A phenylalanine projecting from a loop was the most distinctive residue of this site, on a bacterial TfoX N-terminal domain-containing protein. The binder was an antibody Fv, with heavy chain (HC) and light chain (LC) numbered sequentially along each sequence. All structures here were computed, and the effect of each mutation was judged from those predictions, without any measurement.

Target: MPYDPHLADLMRDALKRRKGISEKKMFGGFCWMLNGNMLCGVEVGRFMFRVGKDLEAEALTRPGAVVIDFNGRRMGGMVWVEADACIETGLKDWISFAAQFAGSLPPK

Starting Fv: VH: QVQLVESGGGVVQPGRSLRLSCAASGFTFFSYYMHWVRQAPGKGLEWVALIRALTGYTYYSDSVKGRFTISRDNSKNTLYLQLKSLRPDDTAVYYCVGTELLEAGRGLDHWGQGTLVTVSS VL: DIQMTQSPSSLSASIGDRVTITCRASRHIGDNLNWYQHKPGRAPKLLIYEASSLHAGVPSRFSGSGSGTDFTFTISSLQPEDFATYYCQQNYDHHVAFGGGTKVDIK

The two are predicted to dock like this:
Amino acid sequence: MPYDPHLADLMRDALKRRKGISEKKMFGGFCWMLNGNMLCGVEVGRFMFRVGKDLEAEALTRPGAVVIDFNGRRMGGMVWVEADACIETGLKDWISFAAQFAGSLPPK
Amino acid sequence: QVQLVESGGGVVQPGRSLRLSCAASGFTFFSYYMHWVRQAPGKGLEWVALIRALTGYTYYSDSVKGRFTISRDNSKNTLYLQLKSLRPDDTAVYYCVGTELLEAGRGLDHWGQGTLVTVSS
Amino acid sequence: DIQMTQSPSSLSASIGDRVTITCRASRHIGDNLNWYQHKPGRAPKLLIYEASSLHAGVPSRFSGSGSGTDFTFTISSLQPEDFATYYCQQNYDHHVAFGGGTKVDIK
């Protein structure tokens, strides 16, 4: 299955000035942690953002955002964002949006 | 309190099929990356298959690709491995293994006790 | 796929010895290298993750080092409960791979 190193490079660039970011790999996928808490990831041509359950409804109003639904179960508090909807003007905005939730969590 | 309990192992003839199950409890199952890992008698650990959290995309070792199918039912907190076209060298203890998505980088940290599959004529 | 070459395949040691095991990846994997202990009849146990981080509850005599392609696992003073088979494993790629294992026996 495709792993998308190009999208990971775009995310790295978008995150490069933000403090507290660490990059993790998990079985061919890429994840970025903010102060030890999951912030975002890249998988199969899409970005994933952890927004928390309270902000999920707002997140889903933004262009390219869709629910994560897998085998009859919705993954609350996380959304997929299509890369095309995100890359041009929105990636840093999405990072800031997700950081509201992840930045509110106790550091790990 | 993570618990993974495998079942469905047994003795089968070459060419036959078997389905293994892994009942999961004590954690949020659908946020786990799930694997099967096996160990043949006198051999080392061999990774068999992965089903990812979130996307459900599956990956297989070359030795089982096309013959085995990993799947999960998140509503039942159960992982499956369908073994088809079994060969004697598929004889092994099969372990159910999990890694939580939110703990990225932690390796294979949750293991069941394994279920034995013996393929013999 | 990433191949993991582990050496030695076996070794004999006495209680109190320093034991060193090496693992080499066929490609650069950063620190995505884990170490496991496996005893017959038991499930494998994670000891070290991210090349050098000690898993919860693991005694400090176990350690790991390395990055990129070359990794080392050390038991600083071998104890009776440490006679087991040890495995390295990469999780950089979705095609997960274990090393061939190192059996540590009583001398």

In the starting model that residue, target Phe27, was surrounded by HC Tyr33, His35, Leu50, Thr99 and Leu108 and LC Asn91 and Val96. The heavy chain also covered a largely hydrophobic surface that included target Met38, Ile68, Met75, Met78 and Trp80. Below, residues labelled HC or LC belong to the antibody, and unlabelled ones to the target.

## Mutant 1: HC F30I, L102A and E103L

HC Phe30 in CDR-H1 had packed against Arg73 and Met75. In CDR-H3, HC Leu102 had rested on Met38 and Arg50, and HC Glu103 had formed a salt bridge with Lys108. The mutant scored far below the starting design and could not be placed confidently on the target. Less packing surface and a missing charge pair were plausible costs, though the three effects could not be separated.

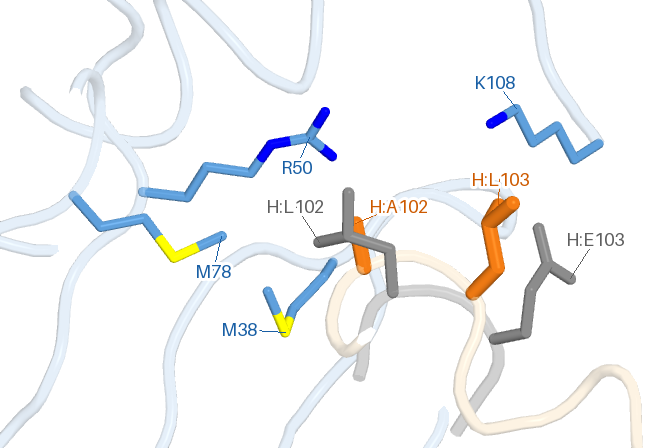
HC L102A and E103L near Met38, Arg50, Met78 and Lys108, with old side chains gray, new ones orange and target residues blue. The close-ups each come from a single predicted structure, whose polar contacts are dashed; the text counts only contacts that most of the models share.

## Mutant 2: HC R106E

This reversed the charge of HC Arg106, a CDR-H3 residue with no steady target contact. Predicted affinity was much lower, and no reliable pose emerged. The contacts offered no explanation, although a further acid near HC Glu103 might have disturbed the loop.

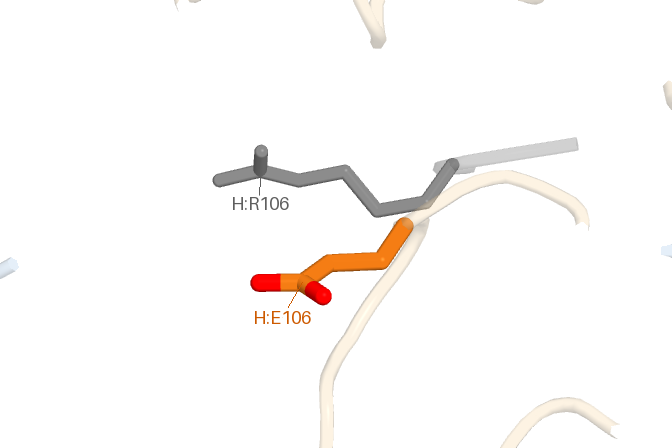
HC R106E, with no target residue close enough to draw.

## Mutant 3: LC N91T

LC Asn91 in CDR-L3 had packed against Phe27 and shared a backbone-to-backbone hydrogen bond with it. The calculation strongly disfavored threonine, leaving the binding mode uncertain. Threonine has the same backbone groups, but its branched beta carbon may have crowded the ring or shifted the loop out of bonding position.

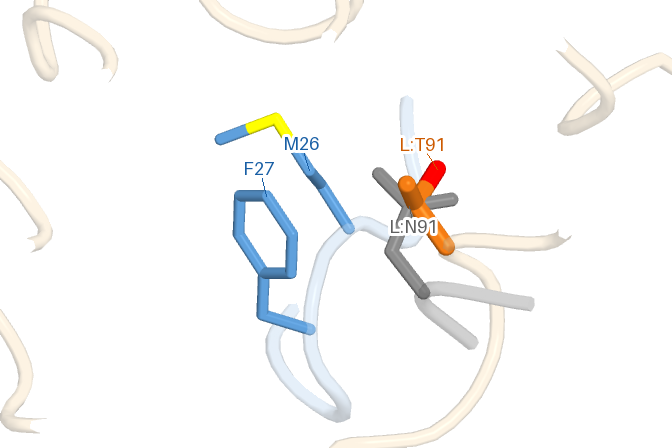
LC N91T beside Met26 and Phe27.

## Mutant 4: HC G56Y

HC Gly56 in CDR-H2 had only grazed Phe70. Tyrosine was predicted to impair binding severely, and the model settled on no convincing complex. Glycine allows backbone angles that strain other residues, so either the loop's turn or a shortage of space could have been responsible.

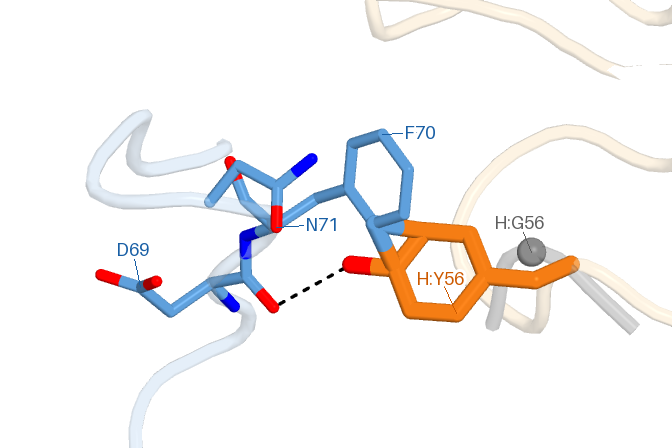
HC G56Y near Asp69, Phe70 and Asn71.

## Mutant 5: HC Y33W

HC Tyr33 in CDR-H1 had lain against Met26 and Phe27. With tryptophan there, the design scored far below the starting Fv and lacked a dependable pose. The double ring was probably too large for this wall of the Phe27 pocket.

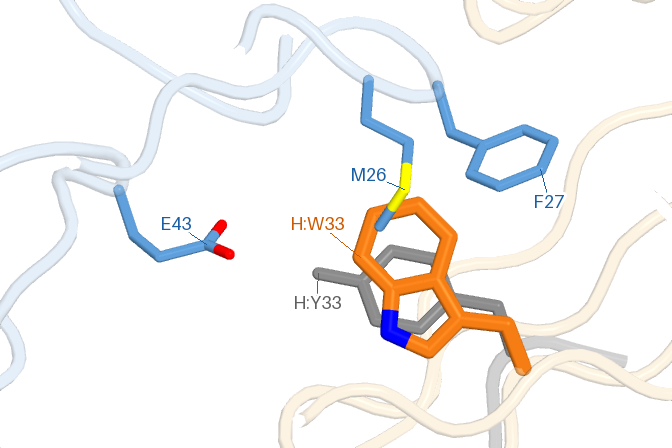
HC Y33W with Met26, Phe27 and Glu43.

## Mutant 6: HC F30H, HC Y33F and LC Y92W

HC Phe30 had touched Arg73 and Met75, and HC Tyr33 had touched Met26 and Phe27. LC Tyr92 in CDR-L3 had packed on Lys25 and made a main-chain hydrogen bond with Gly28. Predicted affinity was higher, and this became the current lead, with all three mutations carried forward.

Each new residue kept its predecessor's partners. LC Asn32 gained a hydrogen bond to the Lys25 backbone, while HC Asn74 traded packing on Phe70 for packing on Arg73. Removing a hydroxyl beside the nonpolar Met26 and Phe27 may have helped, as might a more polar ring beside Arg73, but no mutation could be credited individually.

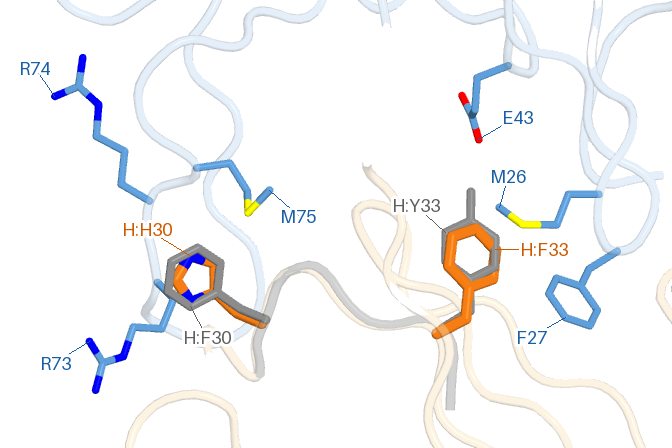
HC F30H and Y33F with Met26, Phe27, Arg73 and Met75.

## Mutant 7: LC W92I

The newly installed LC Trp92 had packed on Lys25 and bonded to the Gly28 backbone. Isoleucine scored about level with the current lead and was not adopted. Both contacts survived, although the bond from LC Asn32 to Lys25 disappeared. Apparently that bond was dispensable, and an aliphatic side chain could cover the lysine's hydrocarbon stem about as well as a ring.

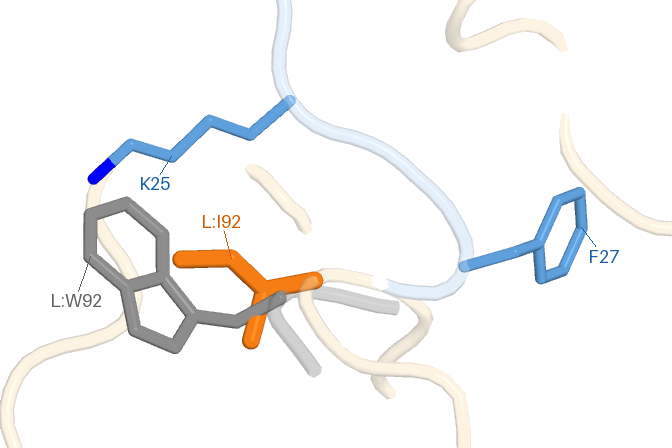
LC W92I next to Lys25 and Phe27.

## Mutant 8: HC T99I

HC Thr99, at the base of CDR-H3, had been in contact with Phe27. Isoleucine was strongly disfavored by the calculation. It still packed on the ring, so the contacts alone did not explain the drop. The extra bulk may have kept Phe27 from seating properly.

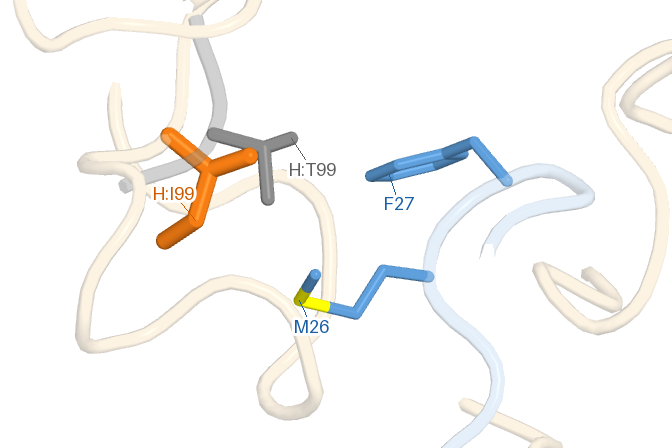
HC T99I beside Met26 and Phe27.

## Mutant 9: HC A53P

HC Ala53 in CDR-H2 had made no consistent contact with the target. Proline was predicted to improve binding and was kept in the current lead. It made no steady contact either, so any benefit was presumably indirect. Proline restricts the backbone and may have held neighboring HC Leu54 and Thr55 in their binding arrangement.

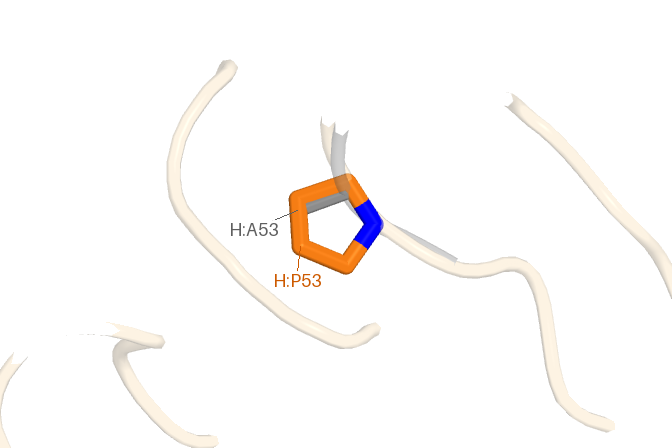
HC A53P, with no target residue within drawing range.

## Mutant 10: HC L54G

HC Leu54 in CDR-H2 had nestled among Ile68, Met75 and Trp80. Without its side chain, predicted affinity was far lower. Glycine merely brushed that patch. HC Ser31 also lost Met75 and HC Asn74 lost Asn71, while HC Leu101 picked up Met48. The leucine probably served as a hydrophobic anchor that positioned nearby contacts too.

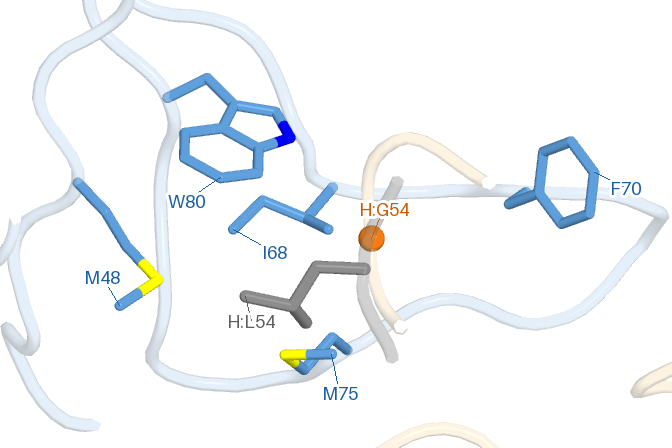
HC L54G facing Met48, Ile68, Phe70, Met75 and Trp80.

## Mutant 11: HC R52F

HC Arg52 in CDR-H2 had hydrogen-bonded to the Phe27 backbone, though its original salt bridge with Glu43 was no longer seen in the current lead. The mutant scored above that design and replaced it.

The new ring packed against Pro2 and Phe27. HC Tyr57 gained packing on Pro2 and Glu43, plus a hydrogen bond to Glu43. A nonpolar ring likely suited the proline and phenylalanine better than a flexible, charged side chain, while the tyrosine gave the glutamate a polar partner.

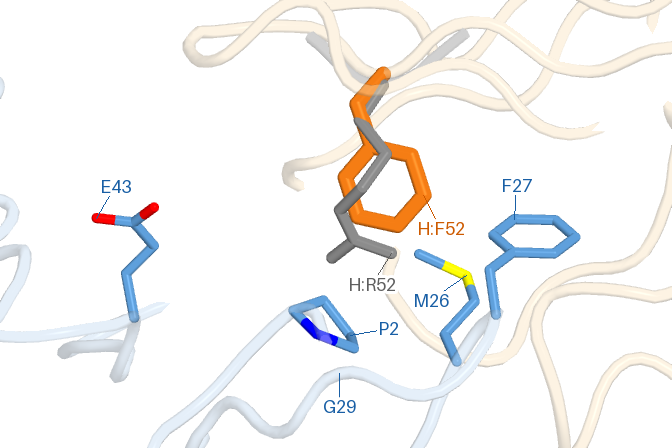
HC R52F among Pro2, Met26, Phe27 and Glu43.

## Mutant 12: HC R106H

HC Arg106 had still formed no steady contact with the target. Histidine left predicted affinity essentially unchanged, and arginine was retained. The histidine made no lasting contact either. Since it is mostly neutral, a positive charge seemed unnecessary here, and the earlier penalty may have been specific to glutamate or its negative charge.

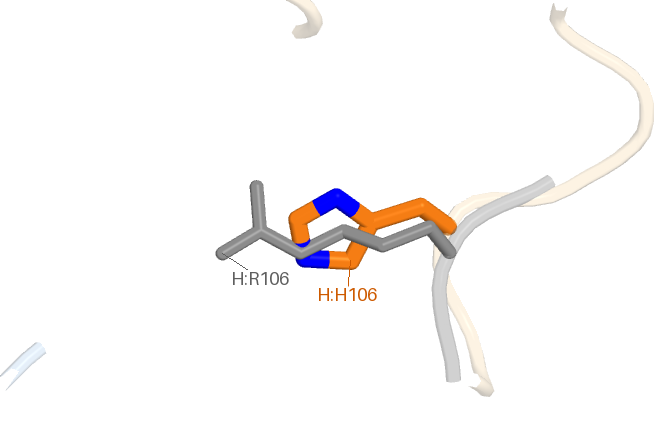
HC R106H, with no target residue near enough to show.

## Mutant 13: HC T55Y

HC Thr55 in CDR-H2 had sat against Glu43 and Trp80. Tyrosine was predicted to impair binding greatly. It kept Glu43 and reached Arg46 with packing and a hydrogen bond, and LC His94 gained Phe27. However, the Trp80 contact vanished, HC Tyr57 stopped packing on Glu43, and framework residue HC Arg72 lost Phe70 and Asn71. The large ring seemed to displace this flank of the antibody, outweighing the new bond.

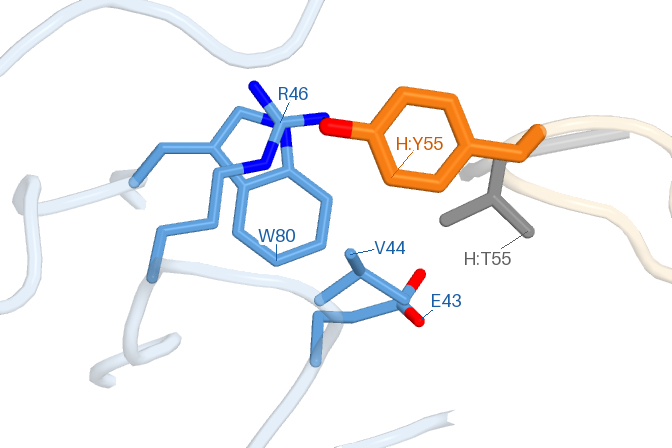
HC T55Y near Glu43, Val44, Arg46 and Trp80.

## Mutant 14: HC H30F, L54G and T55G

HC His30 had packed on Arg73 and Met75, HC Leu54 on Ile68, Met75 and Trp80, and HC Thr55 on Glu43 and Trp80. The combination scored far below the current lead.

The restored phenylalanine added Phe70 and Arg74 to its partners, but the glycines gave up the hydrophobic patch. HC Pro53 came against Phe70, and HC Arg72 again lost its contacts. L54G had been strongly disfavored alone and could have accounted for the result, leaving the other two effects unresolved.

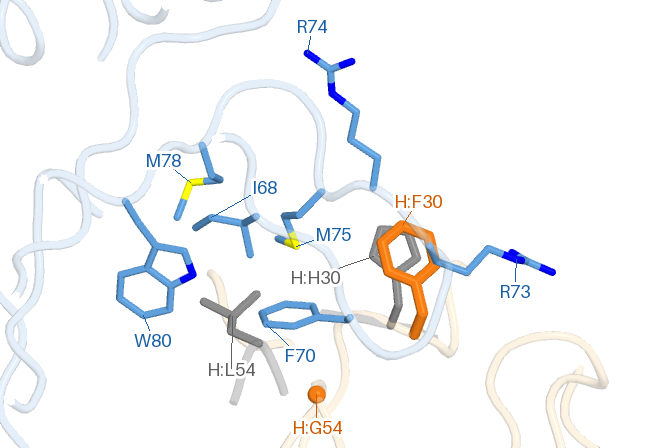
HC H30F and L54G with Ile68, Phe70, Arg73, Arg74, Met75 and Trp80.

## Mutant 15: HC F52Y, HC L101N and LC D93I

HC Phe52 had contacted Pro2 and Phe27, HC Leu101 in CDR-H3 had covered Met38 and Met78, and LC Asp93 in CDR-L3 had skimmed Phe27 and Gly28. The calculation heavily disfavored the trio and produced no trustworthy pose. A polar amide between two methionines was a reasonable suspect, as was a hydroxyl beside Phe27, but none of the mutations was tested alone.

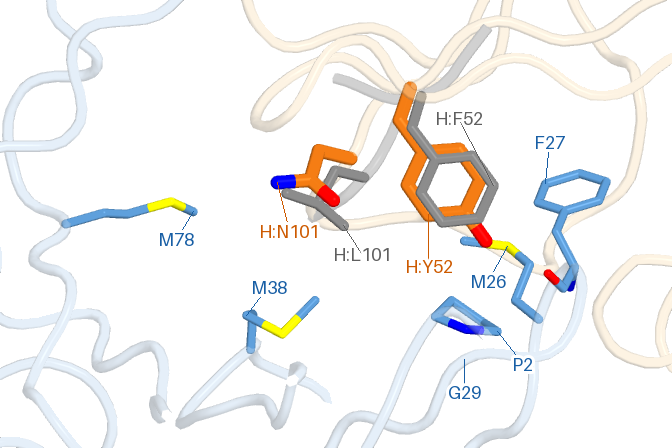
HC F52Y and L101N laid onto the earlier design's pose, near Pro2, Phe27, Met38 and Met78.

## Mutant 16: HC L54F, Y57W and L102M

HC Leu54 had filled the Ile68, Met75 and Trp80 patch. HC Tyr57 had packed on Pro2 and Glu43 and hydrogen-bonded to the latter, while HC Leu102 had touched Met38, Arg50 and Met78. Predicted affinity was much lower.

The methionine kept the leucine's partners, but the phenylalanine exchanged Trp80 for Met48, and the tryptophan retained only the hydrogen bond. HC Ser31 also lost Met75. The larger CDR-H2 rings may have fitted poorly, though the cost could not be assigned to either.

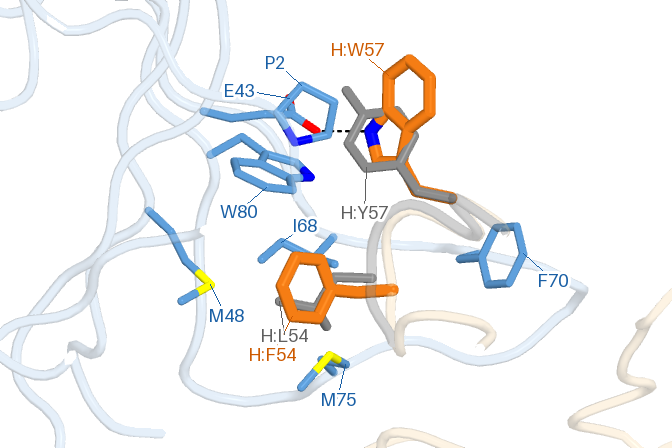
HC L54F and Y57W with Pro2, Glu43, Met48, Ile68, Met75 and Trp80.

## Mutant 17: HC T99A

By this stage HC Thr99 had only a glancing contact with Phe27. Alanine was neither favored nor disfavored to any clear degree, so threonine stayed. The alanine packed on Phe27, and LC His94 gained a backbone hydrogen bond with that residue. Taken with T99I, this suggested that small size mattered more than the hydroxyl.

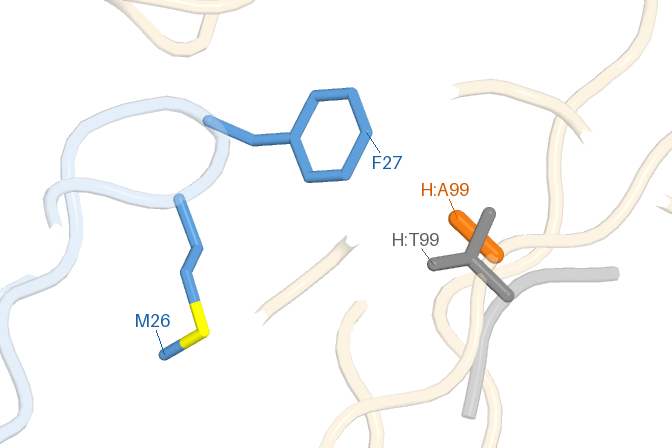
HC T99A beside Met26 and Phe27.

## Mutant 18: HC H35Y

HC His35 in CDR-H1 had lined the Phe27 pocket. Tyrosine was predicted to impair binding sharply, and no confident complex was obtained. The longer side chain probably intruded on the space that Phe27 needed.

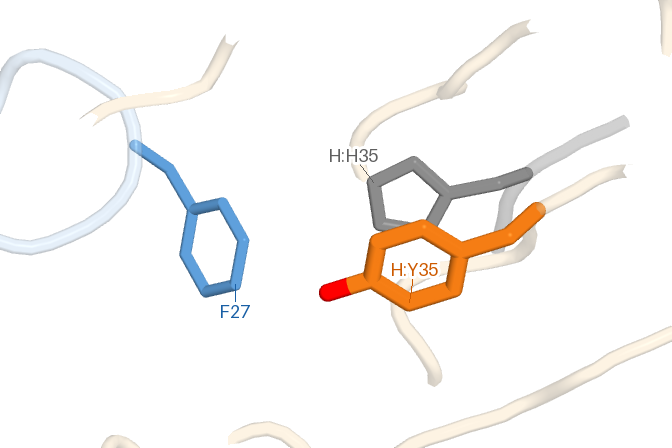
HC H35Y next to Phe27.

## What the predictions favored

The best design overall was mutant 11, carrying HC F30H, Y33F, R52F and A53P and LC Y92W. Its predicted affinity was far higher than that of the starting Fv, and its interface was modelled with confidence.

Final Fv: VH: QVQLVESGGGVVQPGRSLRLSCAASGFTFHSYFMHWVRQAPGKGLEWVALIFPLTGYTYYSDSVKGRFTISRDNSKNTLYLQLKSLRPDDTAVYYCVGTELLEAGRGLDHWGQGTLVTVSS VL: DIQMTQSPSSLSASIGDRVTITCRASRHIGDNLNWYQHKPGRAPKLLIYEASSLHAGVPSRFSGSGSGTDFTFTISSLQPEDFATYYCQQNWDHHVAFGGGTKVDIK

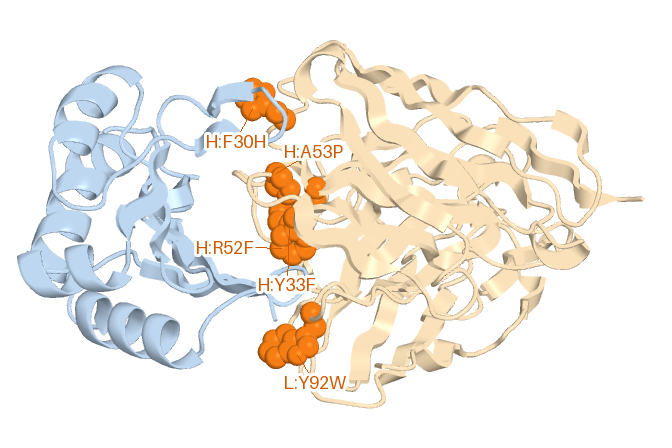
The whole final complex, with the target pale blue, the binder pale orange and side chains that differ from the start as orange spheres.

Above all, the predictions favored a snug, largely nonpolar pocket for Phe27, built from HC Phe33, His35, Leu50 and Phe52 and LC Asn91 and Val96, with a small residue at HC 99. CDR-L3 held the adjoining target backbone, and LC 92 accepted either an aromatic or an aliphatic side chain against Lys25.

The second anchor was HC Leu54 on Ile68, Met75 and Trp80, best accompanied by proline at HC 53, compact threonine at HC 55 and glycine at HC 56. The best model also had HC Tyr57 bonded to Glu43, HC His30 against Arg73 and Met75, and HC Leu101 and Leu102 over Met38 and Met78. HC Arg72 and Asn74 held Phe70 and Asn71, while HC Glu103 paired with Lys108 and LC Glu50 with Lys24. None of these supporting residues was tested alone.

The changes to avoid, by these calculations, were added bulk at HC 33, 35, 55, 56 or 99, threonine at LC 91, glutamate at HC 106 and removal of the HC Leu54 side chain.